Side-chain choices for a minibinder against Lin0147

How can a small helical protein grip a surface that mixes charged and oily groups? The site on Lin0147, from Streptococcus, combines helices rich in lysine and arginine with loops bearing nonpolar side chains. A binder must fit both, and any polar group it shields from water needs a new partner.

Target sequence: MTHRIYQMSFKSVFEALIAKAERKERTAQEVFQLTSWLTGYSLQEIKDIQNSNMSYGDFFKNAPELNPKRVNVTGKICGVQIETIENPIMQDIRCLDRLVDWLARGKSLKDIFEKYDF

Starting binder, 93 residues: SEKAVLRALLEAFRLAYMTSEGEEKVIAIINKHAGKLESVLEKVIAKYPDKVSDAVKKVAKLIGAGNAEEALQVMYTQIDNDDMEILKGYANQ

Backbone model:
């Protein structure tokens, strides 16, 4: 069986991710920037894909350049230590969840990038 | 107990975050224990009304309505780490 998250649309999952950030008074733009940092997509490419039928799994599979510094993003999301996830697509999906969680906790993009992009 | 059922759900959800096998376990637990899960989630909501998000309320309502698939989708997309810490804390007290 294939995990449900891979077949969900990028649009629906990404909108929910933005909503998590907005509940904590963060912005969609900040989520776009974290996503661009992680995946290598430009902000315009992410916007174009948001208006497409691309699945969430294919979004990560087709990422132009997954950031090699993403290995620095560690810690728990929903009780899962993300650096221990064996499936690379799932690991990258949960890496984005972790980044957005930091944003939702009140960290600025500057703080997040100083922590991981060095 | 209600707390034991909640603990089982949270552990299954942790597995579901990684695997489809975990997803099926979450659905099975919800279907088998919907009444206890609705009851314990309502108690968590009542105890922490200003701390739990509306997502927890949605999950409780969906579980009570027999909509395990939809409840799982809300858990994936709307439950955040703050919600999870509250639920774990309650389940382990």
């Amino acid at each position: 069986m294939t995990h449900r998250i891979y077949q969900m649309s990028f649009k629906s999952v990404f909108e929910a991710l933005i909503a998590k950030a907005e509940r904590k008074e963060r912005t969609a733009q900040e989520v776009f920037q974290l996503t661009s940092w992680l995946t290598g997509y430009s902000l315009q490419e992410i916007k174009d894909i948001q208006n497409s039928n691309m699945s969430y799994g294919d979004f990560f599979k087709n990422a132009p350049e997954l950031n090699p510094k993403r290995v620095n993003v560690t810690g728990k999301i929903c009780g899962v230590q993300i650096e221990t996830i064996e499936n690379p697509i799932m690991q990258d999906i949960r890496c984005l969840d972790r980044l957005v969680d930091w944003l939702a906790r009140g960290k600025s993009l500057k703080d997040i990038f100083e922590k991981y992009d060095f | 107990s209600e707390k034991a059922v909640l603990r089982a759900l949270l552990e299954a959800f942790r597995l579901a975050y990684m695997t489809s096998e975990g997803e099926e376990k979450v659905i099975a637990i919800i279907n088998k224990h919907a009444g206890k899960l609705e009851s314990v989630l309502e108690k968590v909501i009542a105890k922490y009304p200003d701390k739990v998000s509306d997502a927890v309320k949605k999950v409780a309502k969906l579980i009570g309505a027999g909509n395990a698939e939809e409840a799982l989708q809300v858990m994936y997309t709307q439950i955040d780490n703050d919600d999870m810490e509250i639920l774990k804390g309650y389940a382990n007290q």

All structures and binding effects here come from computation, not measurement. Each candidate is compared with the parent sequence, the best design up to that point. Residues belong to the binder unless marked as the target's.

1. Does the Arg14Phe, Asp80Gly candidate weaken or strengthen association with the target? Result: It is predicted to weaken it greatly. In the parent sequence, Arg14 in helix 1 rests against target Gly79, and loop residue Asp80 forms a salt bridge with target Arg23. The edits remove both charges, but the candidate cannot be placed reliably on the target, and neither edit can be blamed alone.

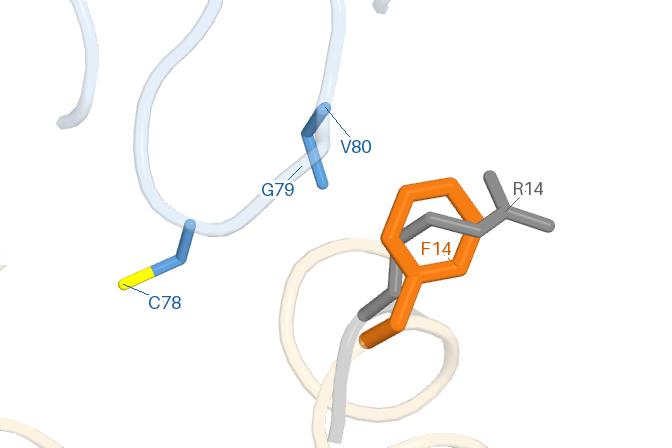
Arg14Phe near target Cys78, Gly79 and Val80, with the old side chain gray, the new one orange and target residues blue. These views use one predicted model apiece and draw its polar contacts as dashes; the text counts only contacts that most of the models share.

2. Is binding gained or reduced with Thr77Glu and Gln78Glu in helix 4? Result: Reduced, in the prediction. Glu77 keeps threonine's contact with target Ala16, reaches target Met8 and hydrogen-bonds to target Ser12, while position 78 retains its backbone bond to target Arg23. Losses elsewhere, including the salt bridge from Glu24 to target Arg4, may outweigh these additions.

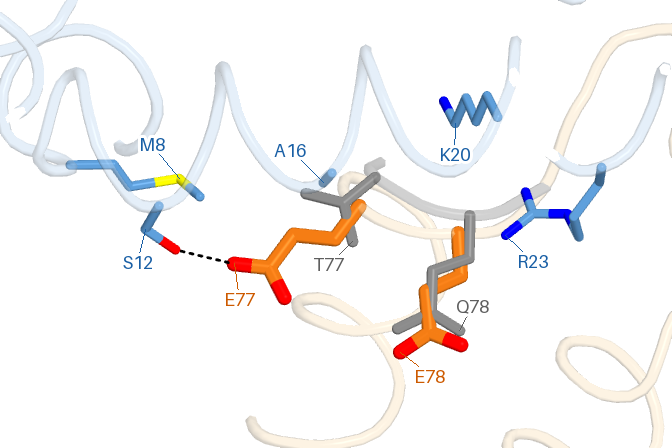
Thr77Glu and Gln78Glu with target Met8, Ser12, Ala16 and Arg23.

3. What happens to binding with Phe13Trp and Tyr76Arg? Result: Predicted binding falls sharply. Phe13 in helix 1 lies against target Cys78, and Tyr76 in helix 4 touches and hydrogen-bonds to target His3. The candidate yields no trustworthy bound structure, so crowding by tryptophan and repulsion of arginine by this basic site are only possibilities.

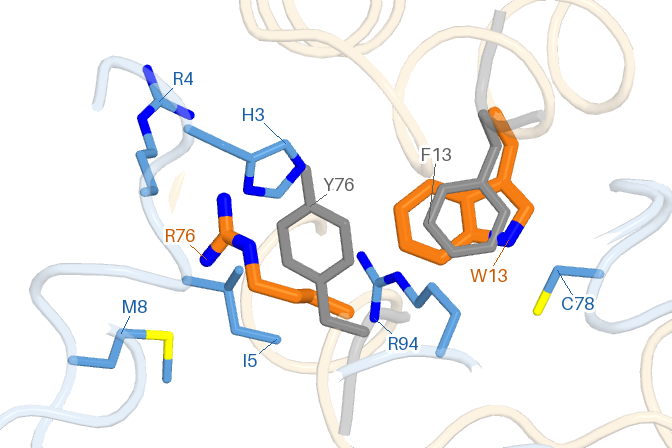
Phe13Trp and Tyr76Arg with target His3, Arg4, Cys78 and Arg94.

4. Does Met84Phe in helix 5 weaken or strengthen the association? Result: It strengthens the modelled association. Methionine touches target Cys78, whereas phenylalanine covers target Gly79 too. Glycine leaves the backbone exposed, which probably suits a flat ring. Although Ser20 and Thr77 lose their contacts with target Met1 and Ala16, Met84Phe joins the parent sequence.

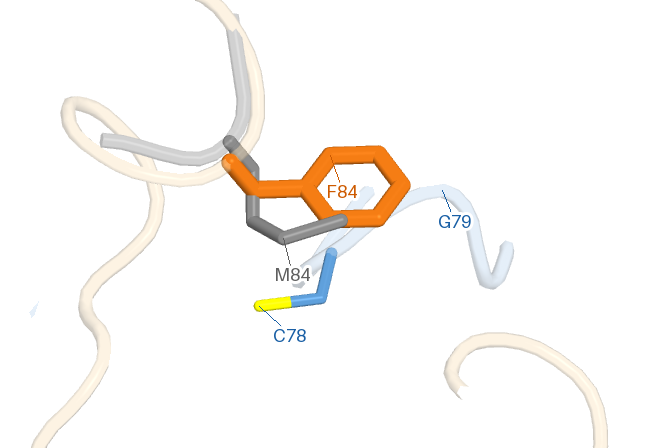
Met84Phe beside target Cys78 and Gly79.

5. Is binding gained or reduced with Ser53Gln and Ala55Leu? Result: Neither; predicted binding is about the same. Loop residue Ser53 leans on target Arg23, while glutamine finds no lasting partner. Position 55 in helix 3 only grazes that arginine as either alanine or leucine. Both positions seem peripheral, and neither edit is kept.

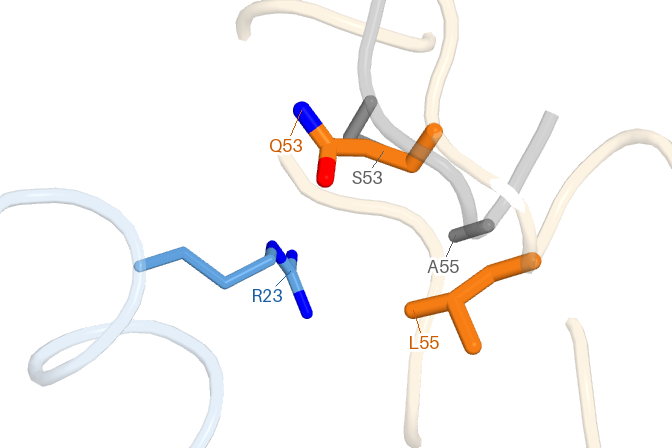
Ser53Gln and Ala55Leu near target Arg23.

6. What happens to binding with Glu23Leu and Ala55Val? Result: Computed binding stays roughly put. In helix 2, Leu23 still touches target His3 but gives up glutamate's salt bridge and hydrogen bond to target Arg4. A new bond from Ser20 to the backbone of target Thr2 may compensate. Val55 scarcely reaches target Arg23, and the parent sequence stands.

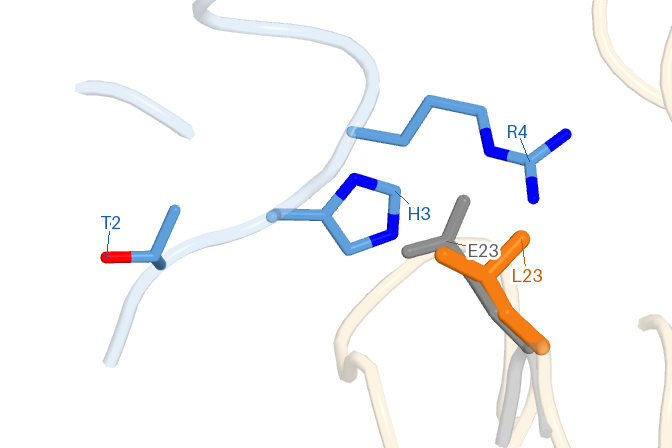
Glu23Leu beside target Thr2, His3 and Arg4.

7. Does Gln78His weaken or strengthen the association? Result: It is predicted to do neither. Position 78 bonds to target Arg23 through its backbone, which plausibly explains why histidine serves as well. Thr77 regains contact with target Ala16 without evident benefit, and the edit is set aside.

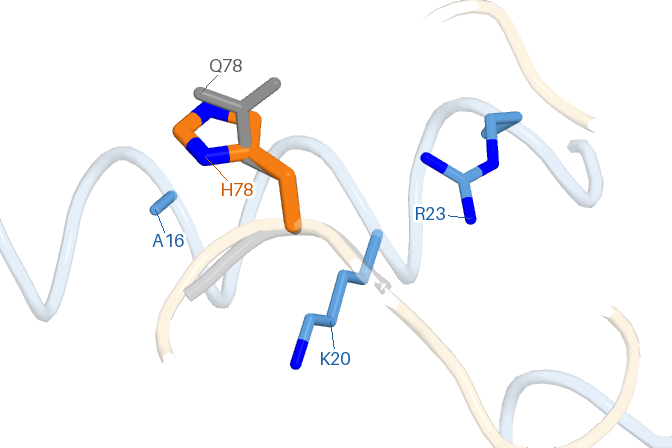
Gln78His with target Ala16, Lys20 and Arg23.

8. Is binding gained or reduced with Met18Asn and Glu23Gln? Result: Neither; it is essentially unchanged in the model. In helix 1, Asn18 loses methionine's contact with target Val80 and only brushes target Ile85 and Glu86. Gln23 lacks the salt bridge but hydrogen-bonds to the backbone of target Thr2 and Arg4. The charge at 23 again looks dispensable, though neither edit is kept.

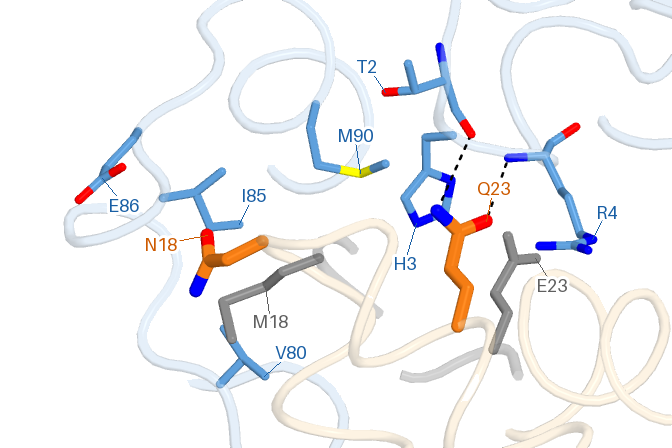
Met18Asn and Glu23Gln with target Thr2, Arg4, Val80, Ile85 and Glu86.

9. What happens to binding with Gln73Lys and Tyr76Phe in helix 4? Result: Predicted binding increases greatly. Lys73 settles against target Met8, which glutamine hardly reaches. Tyr76 contacts target Ile5 and Met8 in this parent sequence, and Phe76 adds target His3 and Arg4. Dropping the hydroxyl may let the ring sit more snugly while lysine's long stem covers methionine, but their contributions cannot be separated. Both edits are carried forward.

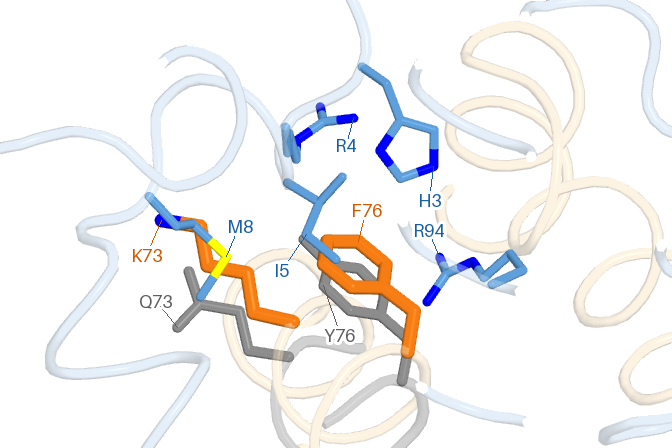
Gln73Lys and Tyr76Phe with target His3, Arg4, Ile5 and Met8.

10. Does the loop edit Ile79Thr weaken or strengthen the association? Result: It weakens the computed association. The backbone bond to target Lys20 survives, but Phe76 loses contact with target Arg4, Ile5 and Met8. Isoleucine may therefore help from within the binder, holding helix 4 in position.

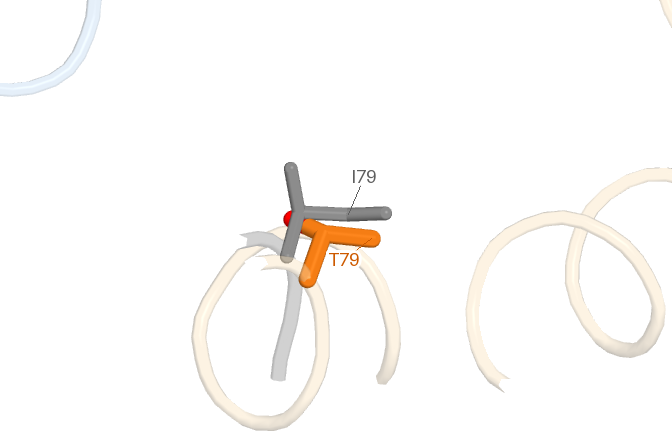
Ile79Thr, with no target residue close enough to be drawn.

11. Is binding gained or reduced with Ser20Pro in helix 2? Result: Neither, by prediction. Serine touches target Thr2, and proline touches target Met1 instead. Tyr17 loses its hydrogen bonds to target Arg94 and Asp97, and Met18 leaves target Val80, apparently at little net cost. The parent sequence is retained.

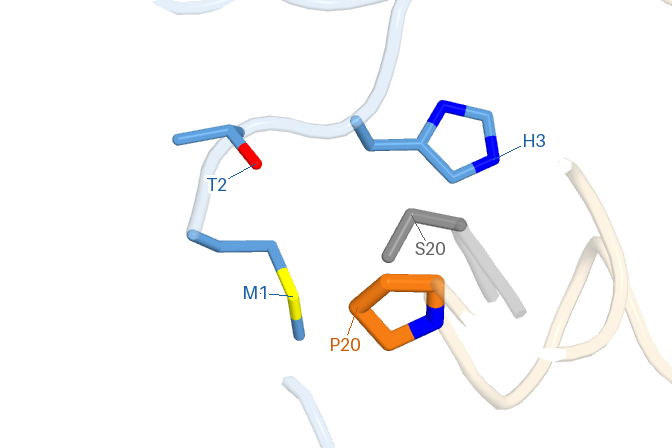
Ser20Pro near target Met1, Thr2 and His3.

12. What happens to binding with Asp80Glu? Result: Modelled binding decreases. Either acid touches target Lys20 and pairs with target Arg23, so the local contacts do not explain the drop. Elsewhere, Tyr17 loses target Ile77 and Asp97 and bonds differently to target Arg94, hinting that the longer acid shifts the fit.

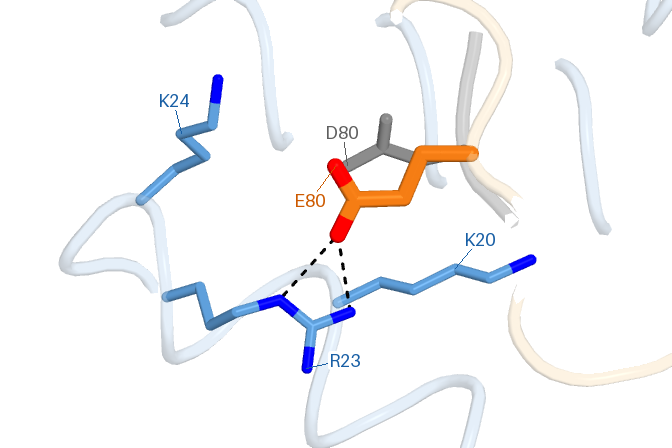
Asp80Glu with target Lys20, Arg23 and Lys24.

13. Does Tyr17Met in helix 1 weaken or strengthen the association? Result: It is predicted to strengthen it. Methionine keeps the contacts with target Cys78, Val80 and Arg94, including the backbone bond to that arginine. It gives up target Ile77 and the hydrogen bond to target Asp97. A flexible nonpolar chain may fit here with less strain than a rigid ring with a hydroxyl to satisfy. Tyr17Met enters the parent sequence.

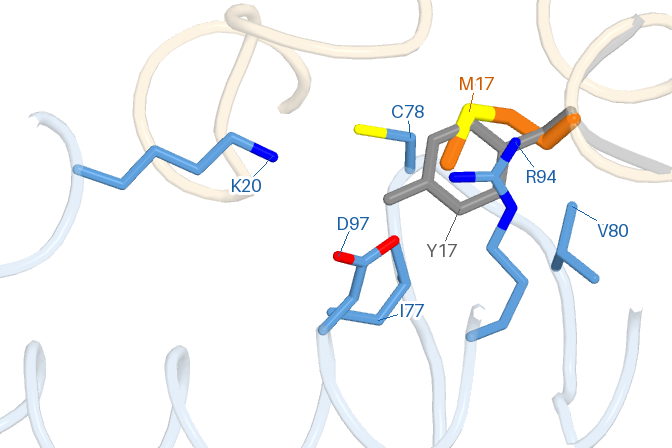
Tyr17Met among target Ile77, Cys78, Val80, Arg94 and Asp97.

14. Is binding gained or reduced with Arg14Lys? Result: Neither; expected binding is about level. Lysine preserves the positive charge and the contact with target Gly79 but misses target Val80, which seems to matter little at this position. The edit is not adopted.

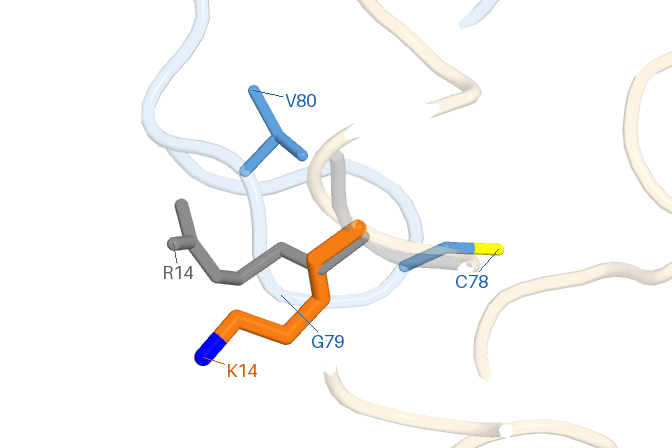
Arg14Lys beside target Cys78, Gly79 and Val80.

15. What happens to binding with Ile79Trp and Asn81His? Result: Predicted binding decreases. In helix 5, Asn81 hydrogen-bonds to target Asp101 and the backbone of target Lys76 and Cys78; histidine keeps only the last of these bonds. Trp79 retains the backbone bond to target Lys20, but Phe76 loses the same contacts as with Ile79Thr. Either edit could be responsible.

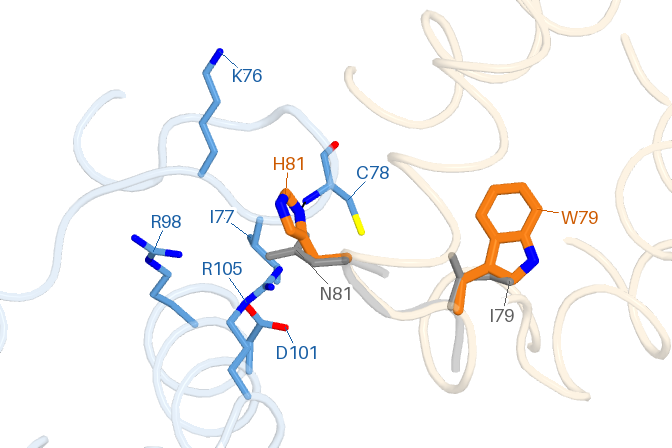
Ile79Trp and Asn81His with target Lys76, Ile77, Cys78 and Asp101.

16. Does Thr77Trp weaken or strengthen the association? Result: It greatly weakens the modelled association. Threonine now nestles among target Ile5, Met8 and Val13, its backbone bonded to target Lys20. Tryptophan touches only target Met8 and Ala16, while Lys73 loses target Met8 and Phe76 loses target Arg4 and Ile5. The bulky ring probably pushes helix 4 out of place.

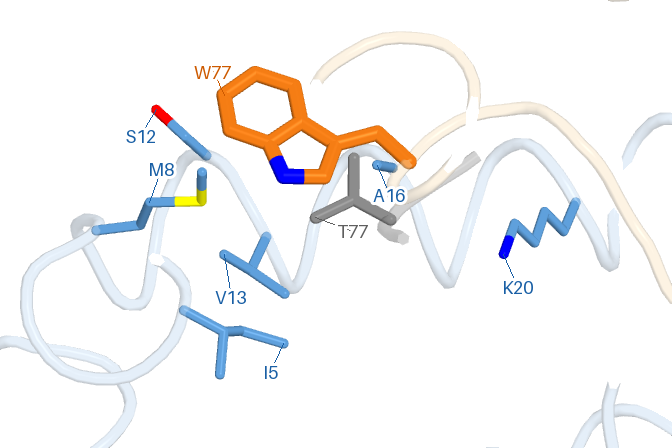
Thr77Trp among target Ile5, Met8, Val13, Ala16 and Lys20.

17. Is binding gained or reduced with Asp80Trp? Result: Reduced, as computed. Tryptophan spreads over target Leu17, Lys20, Asp97, Val100 and Asp101 but forfeits the salt bridge to target Arg23. Arg14, Ser53 and Phe76 also lose contacts. Broader coverage apparently cannot repay a lost ion pair and the shielding of charged groups from water.

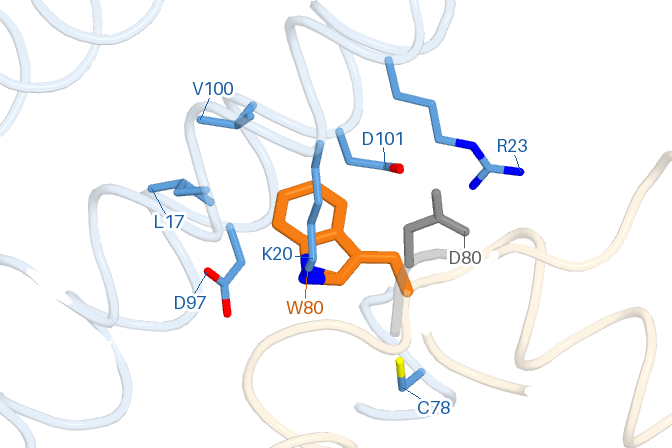
Asp80Trp with target Leu17, Lys20, Arg23, Asp97, Val100 and Asp101.

The best design overall is candidate 13, which carries Tyr17Met, Gln73Lys, Tyr76Phe and Met84Phe. It is predicted to bind far better than the start, and its interface is modelled with confidence.

Final sequence: SEKAVLRALLEAFRLAMMTSEGEEKVIAIINKHAGKLESVLEKVIAKYPDKVSDAVKKVAKLIGAGNAEEALKVMFTQIDNDDFEILKGYANQ

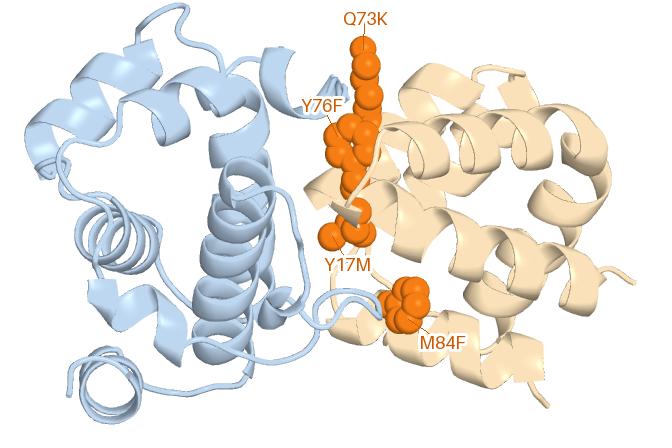
The final complex, with the target pale blue, the binder pale orange and side chains that differ from the start as orange spheres.

What does this target want from a binder? The predictions favor nonpolar side chains against the target's Cys78 to Val80 loop: a flat ring at 84 and flexible methionine at 17, alongside Phe13. Near target Ile5 and Met8 they favor Phe76 and Lys73, tested only together, and a compact threonine at 77.

Among the polar contacts, they favor short, acidic Asp80 facing target Arg23, and possibly the amide of Asn81. Glu24 and Glu69 pair with target Arg4, and Asp82 with target Lys24 and Arg105, though these acids are never varied. The edits tried at 18, 20, 23, 53 and 55 make little predicted difference. The predictions argue against bulk at 77, a longer or aromatic side chain at 80, and replacing Ile79. New contacts count for little when they come with the loss of those around Phe76.